# Fitting a minibinder to a Clostridium LuxR family regulator

A helical tyrosine, offering both an aromatic face and a hydrogen-bonding hydroxyl, marks this site on the target, a LuxR family transcriptional regulator from Clostridium. The binder is a 93-residue protein that meets it with strands and loops.

Target sequence: MDGTSKKQIIKEYKQREIEMGIIRIYNTITGYCFVDISNNLYKPFEGIKFQLELGRFKSKQLQKDWNIYGQEPFKFDVVEKLKIDEDATNKQDKDDLEELLQLWISSQGENLKLYD

Starting binder: SLAAEEGYDTVTIWFADENGIFFEVTIDLDEDEVTVTVKPDAPEPTVTVTEEVVGNTLTITVEVNDYAFIVDIVGQTLRPRVQRKGSDEDLPN

In silico complex, binder last:
């Protein structure tokens, strides 16, 4: 076997370089933001946009505004990146991302408007 | 229509067919588990999972009702796709 087992193929795939961080969807009309953690910043908005187009997104306030305004006035960006610790567990990464999210929110001041 | 999202250990495929039936299929590569949601809530979906290694490519196929949700993994690349069950033609994104 030349490295063709399922476990070996998955092991190689998981050695790919990925970034984690905090994503943001900003409504340029209302000034409201949706922010969330992401454990993979590769195409991080594809699923979110799909859910919003189908009317199934978890933020009811963002979904309502999406239905009213469409996609055009929304900006999509990454506001923080987290250095990957190769020895960290998935739980540790999630906890670190949650802390980073709270720090980012705190750094934005009292004028930040957040979707639910 | 079709969208996909790769996490570190997971891949999720979302698909909506022409009748408005919504599918969410998540494959956990570490736990070797598959989670399936179909909306609107019909009788429980029929779900079959198969896996095949050919050369250096791992293909995971999750059949849900009339569709096959397929992931090809080779090297550091993962390619999600959806077919009608029994077809060899990928549905468009």
């Amino acid at each position: 076997m030349d490295g063709t087992s399922k476990k070996q193929i998955i092991k190689e795939y998981k050695q790919r370089e990925i970034e984690m961080g905090i994503i943001r969807i900003y409504n340029t009309i209302t000034g409201y933001c949706f922010v969330d953690i992401s454990n993979n910043l590769y195409k991080p908005f594809e699923g979110i946009k799909f859910q919003l187009e189908l009317g199934r997104f978890k933020s009811k306030q963002l979904q309502k505004d999406w239905n009213i305004y469409g996609q055009e006035p929304f900006k999509f960006d990454v506001v923080e990146k987290l250095k990957i610790d190769e020895d960290a567990t998935n739980k540790q990464d999630k906890d670190d991302l949650e802390e980073l999210l709270q720090l980012w929110i705190s750094s934005q001041g009292e004028n930040l408007k957040l979707y639910d | 229509s079709l969208a996909a999202e790769e996490g570190y250990d997971t891949v999720t495929i979302w698909f909506a067919d022409e009748n408005g039936i919504f599918f969410e299929v998540t494959i956990d590569l570490d736990e070797d588990e598959v989670t399936v949601t179909v909306k609107p809530d019909a009788p429980e979906p029929t779900v079959t999972v198969t896996e095949e290694v050919v050369g250096n490519t791992l293909t995971i196929t999750v059949e849900v009702n009339d569709y096959a949700f397929i992931v090809d993994i080779v090297g550091q690349t993962l390619r999600p796709r959806v077919q009608r069950k029994g077809s060899d033609e990928d549905l468009p994104n």

All structures and shifts in binding described here come from computation, and none has been checked by experiment. Every mutation is in the binder. Each variant is compared with the parent, the best design so far, and its mutations carry forward only if it becomes the new parent.

## Ile73→Met

Ile73, on strand 7, rests against target Ile9 and Tyr13. How does methionine fare in its place?

Result: The mutation is expected to reduce affinity. Met73 keeps both partners and also reaches target Ile10, so lost contacts are not the explanation. A flexible chain may cost more to hold still than branched isoleucine does.

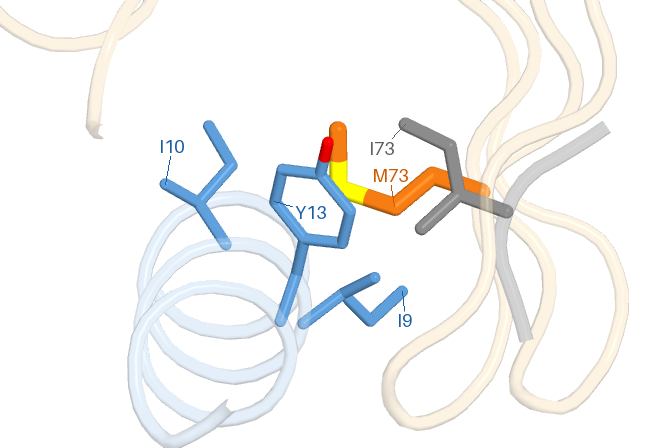
Ile73→Met, with the old side chain in gray, the new one in orange, and target Ile9, Ile10 and Tyr13 in blue. Each close-up shows one of several predicted models, with close polar atoms joined by dashes; the text follows the consensus of the predictions, so the two can differ.

## Glu6→Ile

Glu6, on strand 1, hydrogen-bonds to target Tyr13 and has a backbone hydrogen bond with Asn40. What happens when it turns nonpolar?

Result: Reduced affinity is expected. The backbone bond survives, but isoleucine cannot bond to the tyrosine hydroxyl, which is the likely cost. Binder Asp9 also ends up near the like charge of target Asp93.

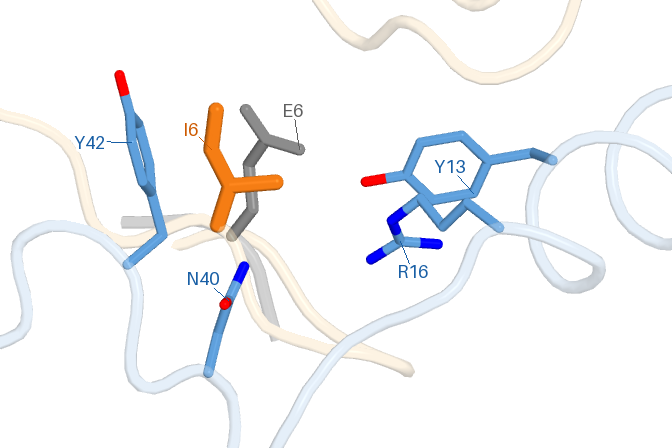
Glu6→Ile beside target Tyr13, Arg16, Asn40 and Tyr42.

## Ala4→Lys

Ala4, on strand 1, only grazes target Glu46. What does a positive charge do here?

Result: Lysine is expected to reduce affinity sharply. It too merely brushes Glu46 and forms no salt bridge. The contacts do not explain so large a loss.

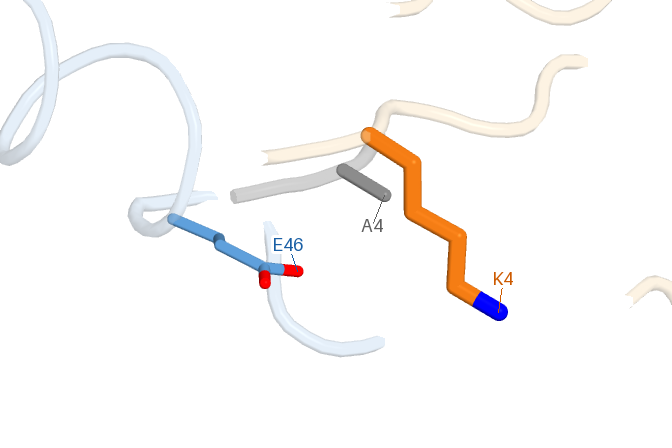
Ala4→Lys near target Glu46.

## Tyr8→Glu

Tyr8 lies in a loop against target Ile18. How does an acid compare with the ring?

Result: This variant is expected to enhance affinity and becomes the parent. Glu8 meets target Ile18, Met20 and Asn39 and makes a backbone hydrogen bond with Arg16. Binder Glu6 gains a salt bridge to target Arg16, and binder Gly7 a backbone bond to Asn40. A better-seated loop seems to outweigh both the nearby charge of target Asp93 and the loss of binder Asp9's bridge to target Lys14.

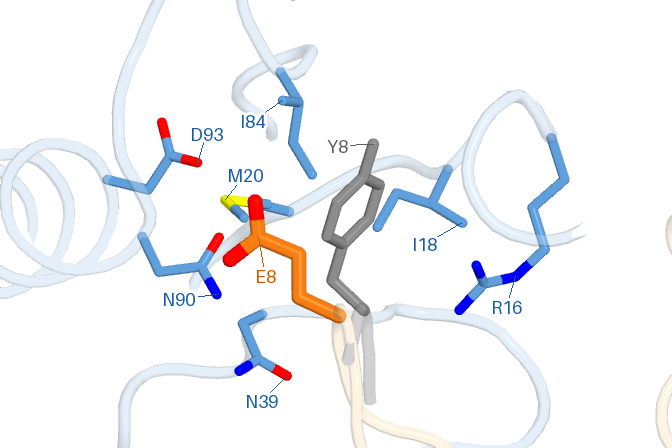
Tyr8→Glu among target Arg16, Ile18, Met20, Asn39 and Asp93.

## Leu2→Ile

Leu2, on strand 1, skims target Phe50. Does moving the side chain's branch point matter?

Result: Affinity is expected to stay about the same. Ile2 is just as peripheral, so the difference in shape probably goes unfelt.

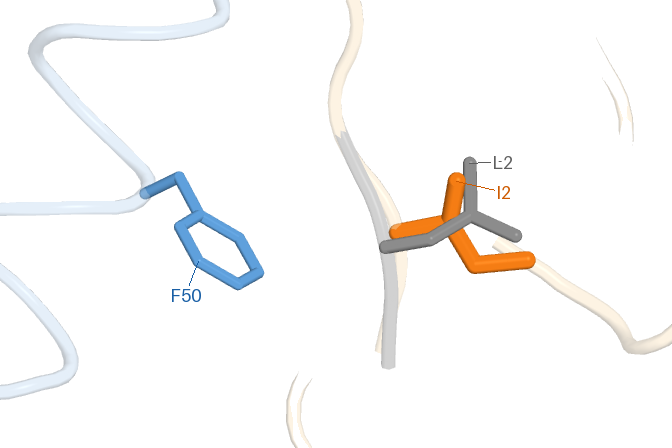
Leu2→Ile near target Phe50.

## Asp30→Gln

Loop residue Asp30 forms a salt bridge with target Lys14. What follows from a neutral amide?

Result: Little change in affinity is expected. Gln30 hydrogen-bonds to the same lysine, which apparently serves about as well. Elsewhere, binder Lys39 eases away from target Arg56.

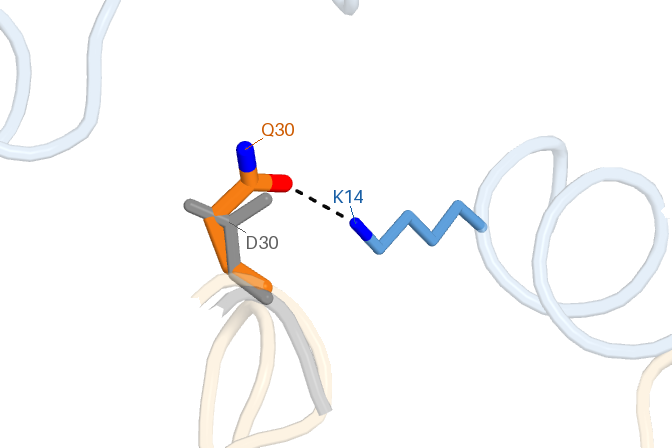
Asp30→Gln beside target Lys14.

## Leu58→Glu/Gly75→Asn

Leu58, on strand 6, nestles against target Lys6, Ile9 and Ile10, while loop residue Gly75 lightly touches target Glu12 and Tyr13. How do polar replacements fare?

Result: The pair is expected to reduce affinity greatly. No reliable bound arrangement emerges, so the new contacts are unknown. Burying a carboxylate against isoleucines is a plausible cause, although losing a flexible loop glycine could also contribute.

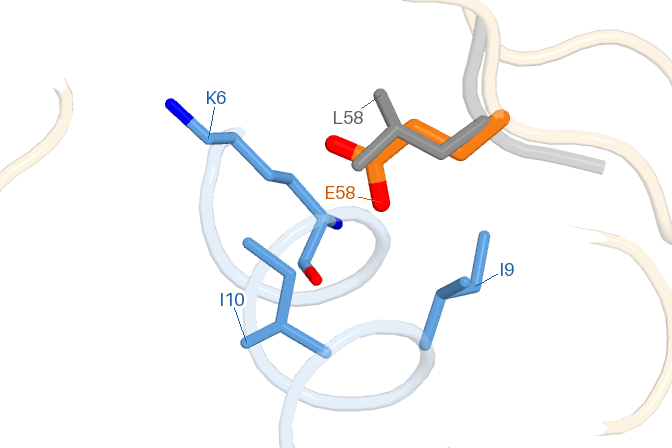
Leu58→Glu, superimposed on the parent's pose, with target Lys6, Ile9 and Ile10.

## Leu2→Trp

Leu2 still sits at the fringe of target Phe50. What does a large aromatic side chain do there?

Result: Tryptophan is expected to enhance affinity, and it joins Glu8 in the parent. Trp2 itself hardly reaches Phe50, and binder Phe22 loses its contact with that ring, so the contacts leave the gain unexplained.

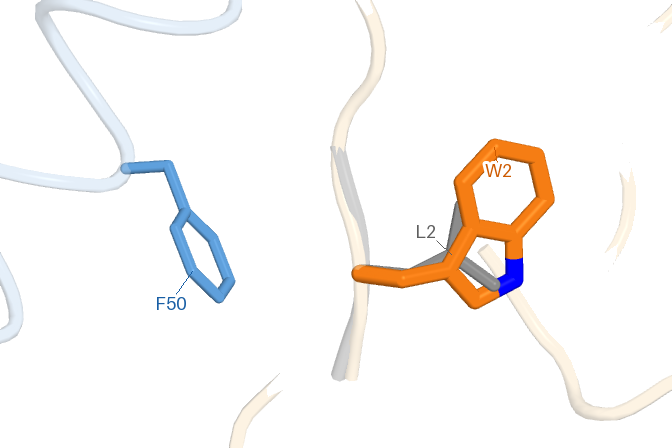
Leu2→Trp near target Phe50.

## Leu58→Phe/Thr77→Trp

Leu58 contacts target Lys6, Ile9 and Ile10, and Thr77, on strand 8, just brushes target Tyr13. What if both become aromatic?

Result: A large reduction in affinity is expected. Phe58 keeps the same partners, and Trp77 remains marginal to Tyr13. The added bulk may fit poorly, but the contacts do not show this, and neither mutation can be singled out.

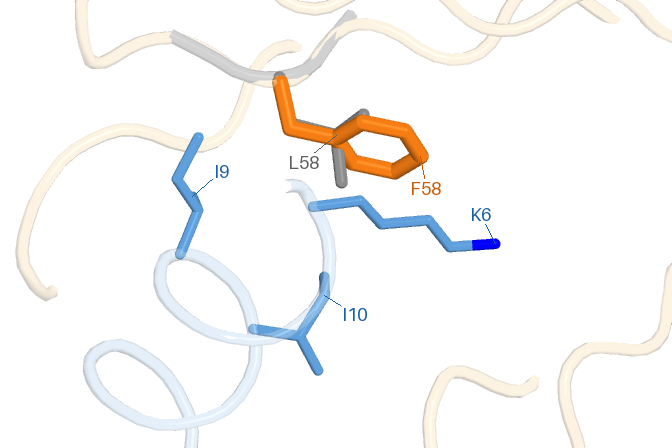
Leu58→Phe against target Lys6, Ile9 and Ile10.

## Ile73→Gly

Ile73 spans target Ile9 and Tyr13. What comes of removing its side chain?

Result: Glycine is expected to reduce affinity, despite new contacts elsewhere. It loses Tyr13 and scarcely reaches Ile9. Taken with the methionine variant, this suggests a preference for isoleucine's branched shape, which also suits a strand.

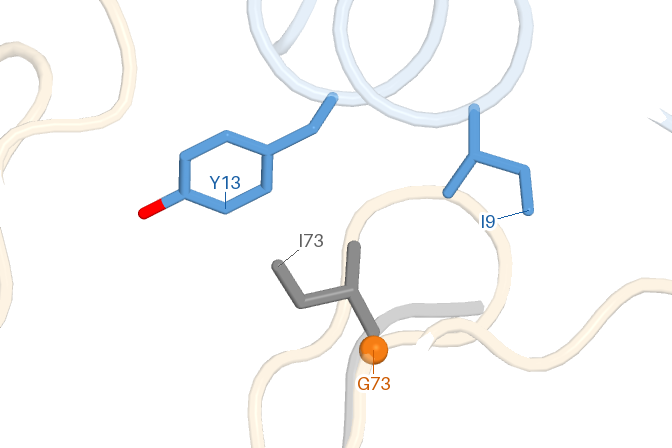
Ile73→Gly beside target Ile9 and Tyr13.

## Asp32→Glu

Asp32, on strand 4, makes a salt bridge with target Lys6. Does the acid's length matter?

Result: Predicted affinity is essentially unchanged. Glu32 keeps the bridge, presumably because the flexible lysine accommodates either length.

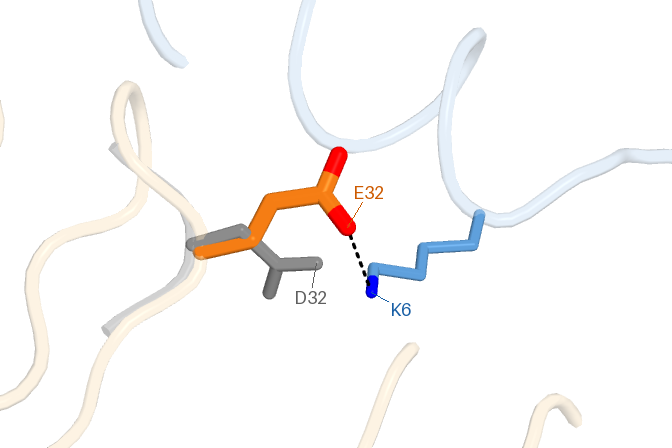
Asp32→Glu beside target Lys6.

## Phe15→Leu/Glu51→Tyr

Phe15, on strand 2, grazes target Phe50. Glu51, on strand 5, lies along target Lys6 and pairs with its charge. What is the effect of replacing both?

Result: Affinity is expected to hold roughly steady. Leu15 stays peripheral, and Tyr51 leans on Lys6 without a salt bridge. Binder Asp30 and Asp32 also lose their bridges, while binder Glu5 and Leu29 gain hydrogen bonds to target Gly47 and Lys14, respectively. These changes may cancel, or the bridges may be worth little.

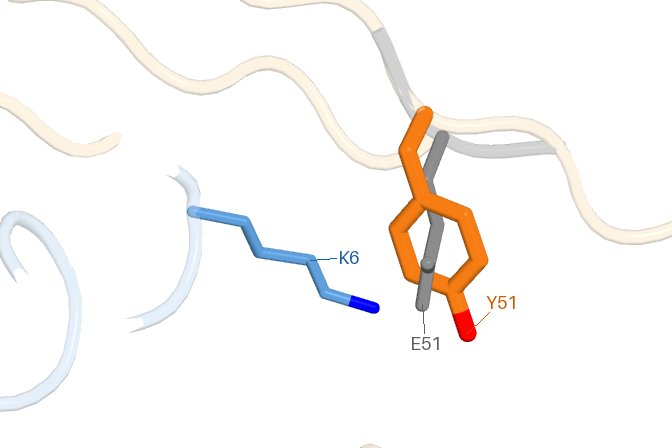
Glu51→Tyr beside target Lys6.

## Phe15→Tyr/Gly55→Ser

Phe15 and loop residue Gly55 make only glancing contact with target Phe50 and Thr4, respectively. What do hydroxyl-bearing replacements do?

Result: No appreciable shift in affinity is expected. Both new side chains remain at the margins, where their hydroxyls seem to find no partner on the target.

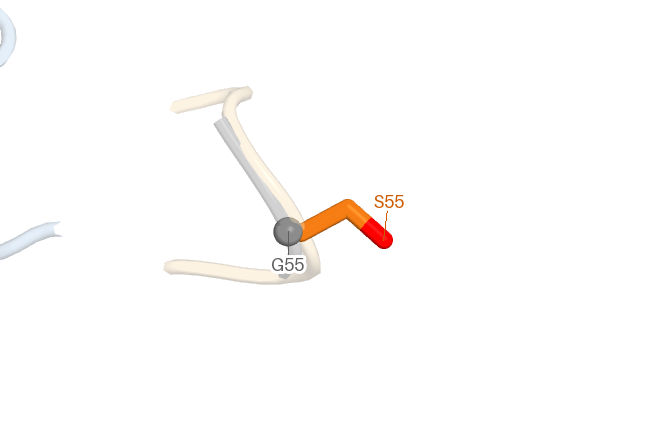
Gly55→Ser, with no target residue close enough to draw.

## Ser1→Trp/Leu78→Met

Ser1, on strand 1, is barely within reach of target Phe50, and Leu78, on strand 8, presses on target Tyr13. How does this pair of mutations fare?

Result: It is expected to reduce affinity steeply. Yet Trp1 and binder Phe22 both settle against Phe50, and Met78 retains Tyr13. The contacts offer no explanation, and this variant alone cannot separate the mutations.

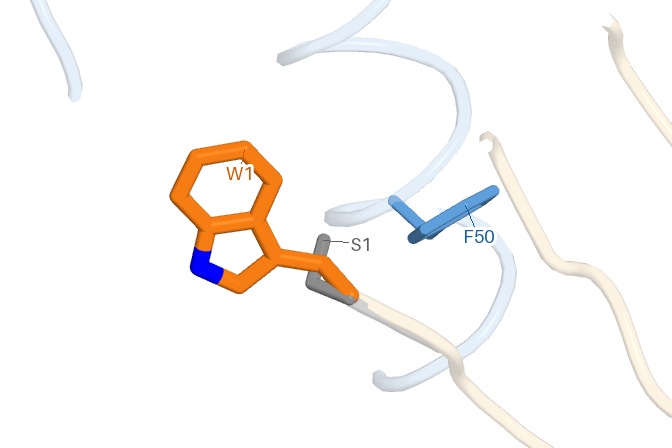
Ser1→Trp beside target Phe50.

## Glu6→Arg/Gly75→Pro

Glu6 bonds with target Tyr13, Arg16 and Asn40, while Gly75 skirts target Ile9, Glu12 and Tyr13. What follows from a reversed charge and a stiffer loop?

Result: Strongly reduced affinity is expected. Arg6 keeps the backbone bond to Asn40 and meets target Tyr42, but gives up the Tyr13 hydrogen bond and the Arg16 salt bridge. Pro75 rests on target Glu12. The lost bonds probably matter, as Glu6→Ile suggests, though proline may also strain the loop.

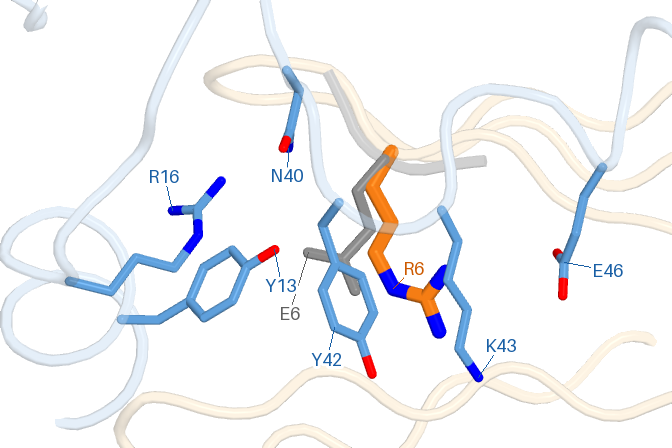
Glu6→Arg among target Tyr13, Arg16, Asn40 and Tyr42.

## Glu5→Gln/Lys39→Asp

Glu5, on strand 1, lightly touches target Pro44 and Gly47, and loop residue Lys39 hovers near target Arg56. What happens when one charge is removed and the other reversed?

Result: Together they are expected to enhance affinity, and both enter the parent. Gln5 hydrogen-bonds to the backbone of target Asn40 and Tyr42. Asp39 forms a salt bridge with Arg56, which also gains a backbone bond with binder Gly20. Either mutation could be responsible: an amide can donate hydrogen bonds that a carboxylate cannot, and aspartate complements arginine where lysine would repel it.

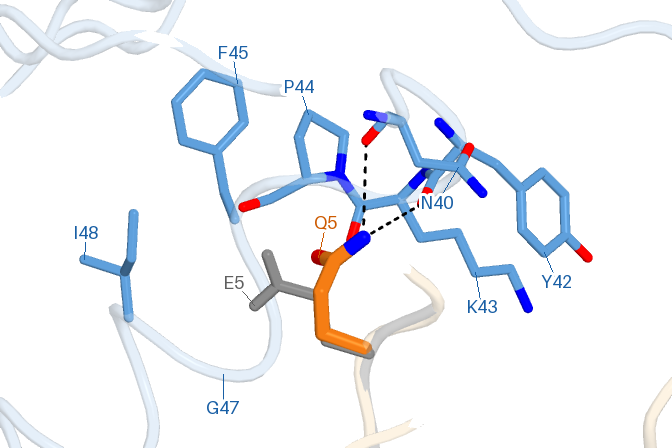
Glu5→Gln among target Asn40, Tyr42, Pro44 and Gly47.

## Leu78→Met

Leu78 lies against target Tyr13. What does methionine do here on its own?

Result: Affinity is expected to remain much the same, and Met78 preserves the contact. This points to Trp1 as the likelier cause of the loss in Ser1→Trp/Leu78→Met, although the parent has since changed.

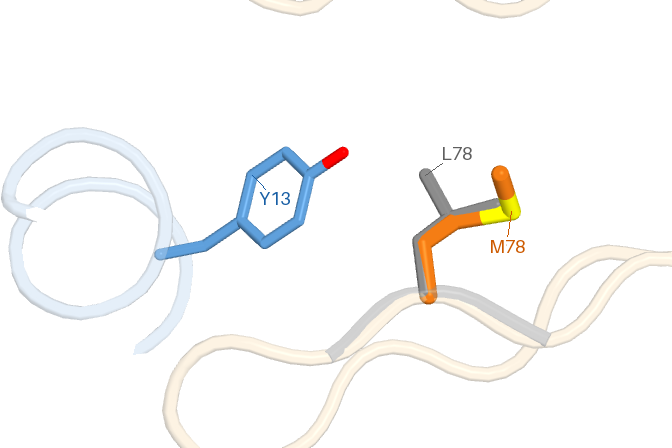
Leu78→Met against target Tyr13.

## Gln5→Glu/Glu8→Leu

Gln5 bonds to the backbone of target Asn40 and Tyr42. Glu8 has a backbone bond with target Arg16 and contacts Met20, Asn39, Asn90 and the like-charged Asp93. How does restoring one acid while removing another turn out?

Result: The variant is expected to reduce affinity. Glu5 shifts to target Pro44 and the Gly47 backbone. Leu8 makes backbone bonds with target Arg16 and Asn39 and touches Ile18, Met20 and Asn39, while binder Gly20 loses its bond to target Arg56. Giving up glutamine's hydrogen bonds may outweigh any relief from repulsion, but neither mutation is isolated.

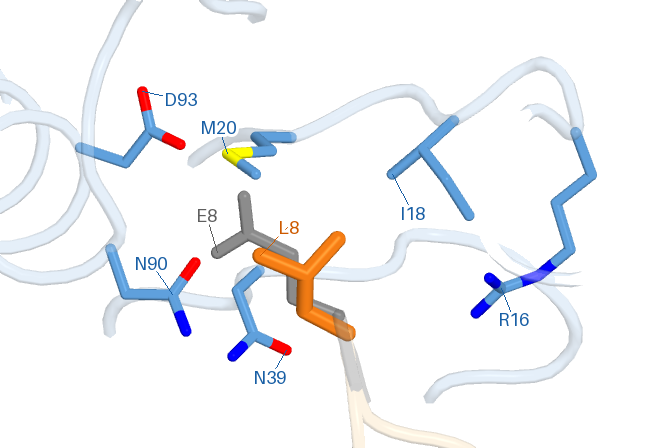
Glu8→Leu among target Arg16, Ile18, Met20, Asn39, Asn90 and Asp93.

## Leu2→Trp/Glu5→Gln/Tyr8→Glu/Lys39→Asp

The best design overall carries these four mutations. They are expected to enhance affinity greatly over the start, and the interface is modelled with confidence.

Final binder: SWAAQEGEDTVTIWFADENGIFFEVTIDLDEDEVTVTVDPDAPEPTVTVTEEVVGNTLTITVEVNDYAFIVDIVGQTLRPRVQRKGSDEDLPN

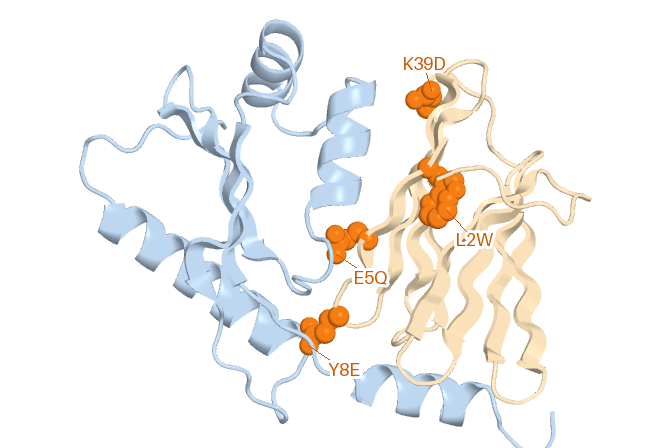
The final complex, with the target in pale blue, the binder in pale orange and the side chains that differ from the start as orange spheres.

## What this target wants from a binder

The predictions favor aliphatic side chains against the target helix bearing Ile9, Ile10 and Tyr13: isoleucine at binder position 73, leucine or methionine at 78, and probably leucine at 58, which is varied only in paired mutations. Binder Trp14, Ala16 and Phe22 cover the patch around target Phe50 and Leu54, though they are never varied.

On the polar side, the predictions favor glutamate at binder position 6 for target Tyr13 and Arg16, glutamate at 8, and glutamine at 5 together with aspartate at 39, opposite target Arg56. Tryptophan at binder position 2 is also favored, for unclear reasons. The binder's acids at 30, 32 and 51 tolerate the replacements tried.

The predictions argue against lysine at binder position 4, replacing Glu6, and probably tryptophan at 1. Replacing binder Gly75 or enlarging Thr77 also calls for caution, since those mutations appear only in pairs with large predicted losses.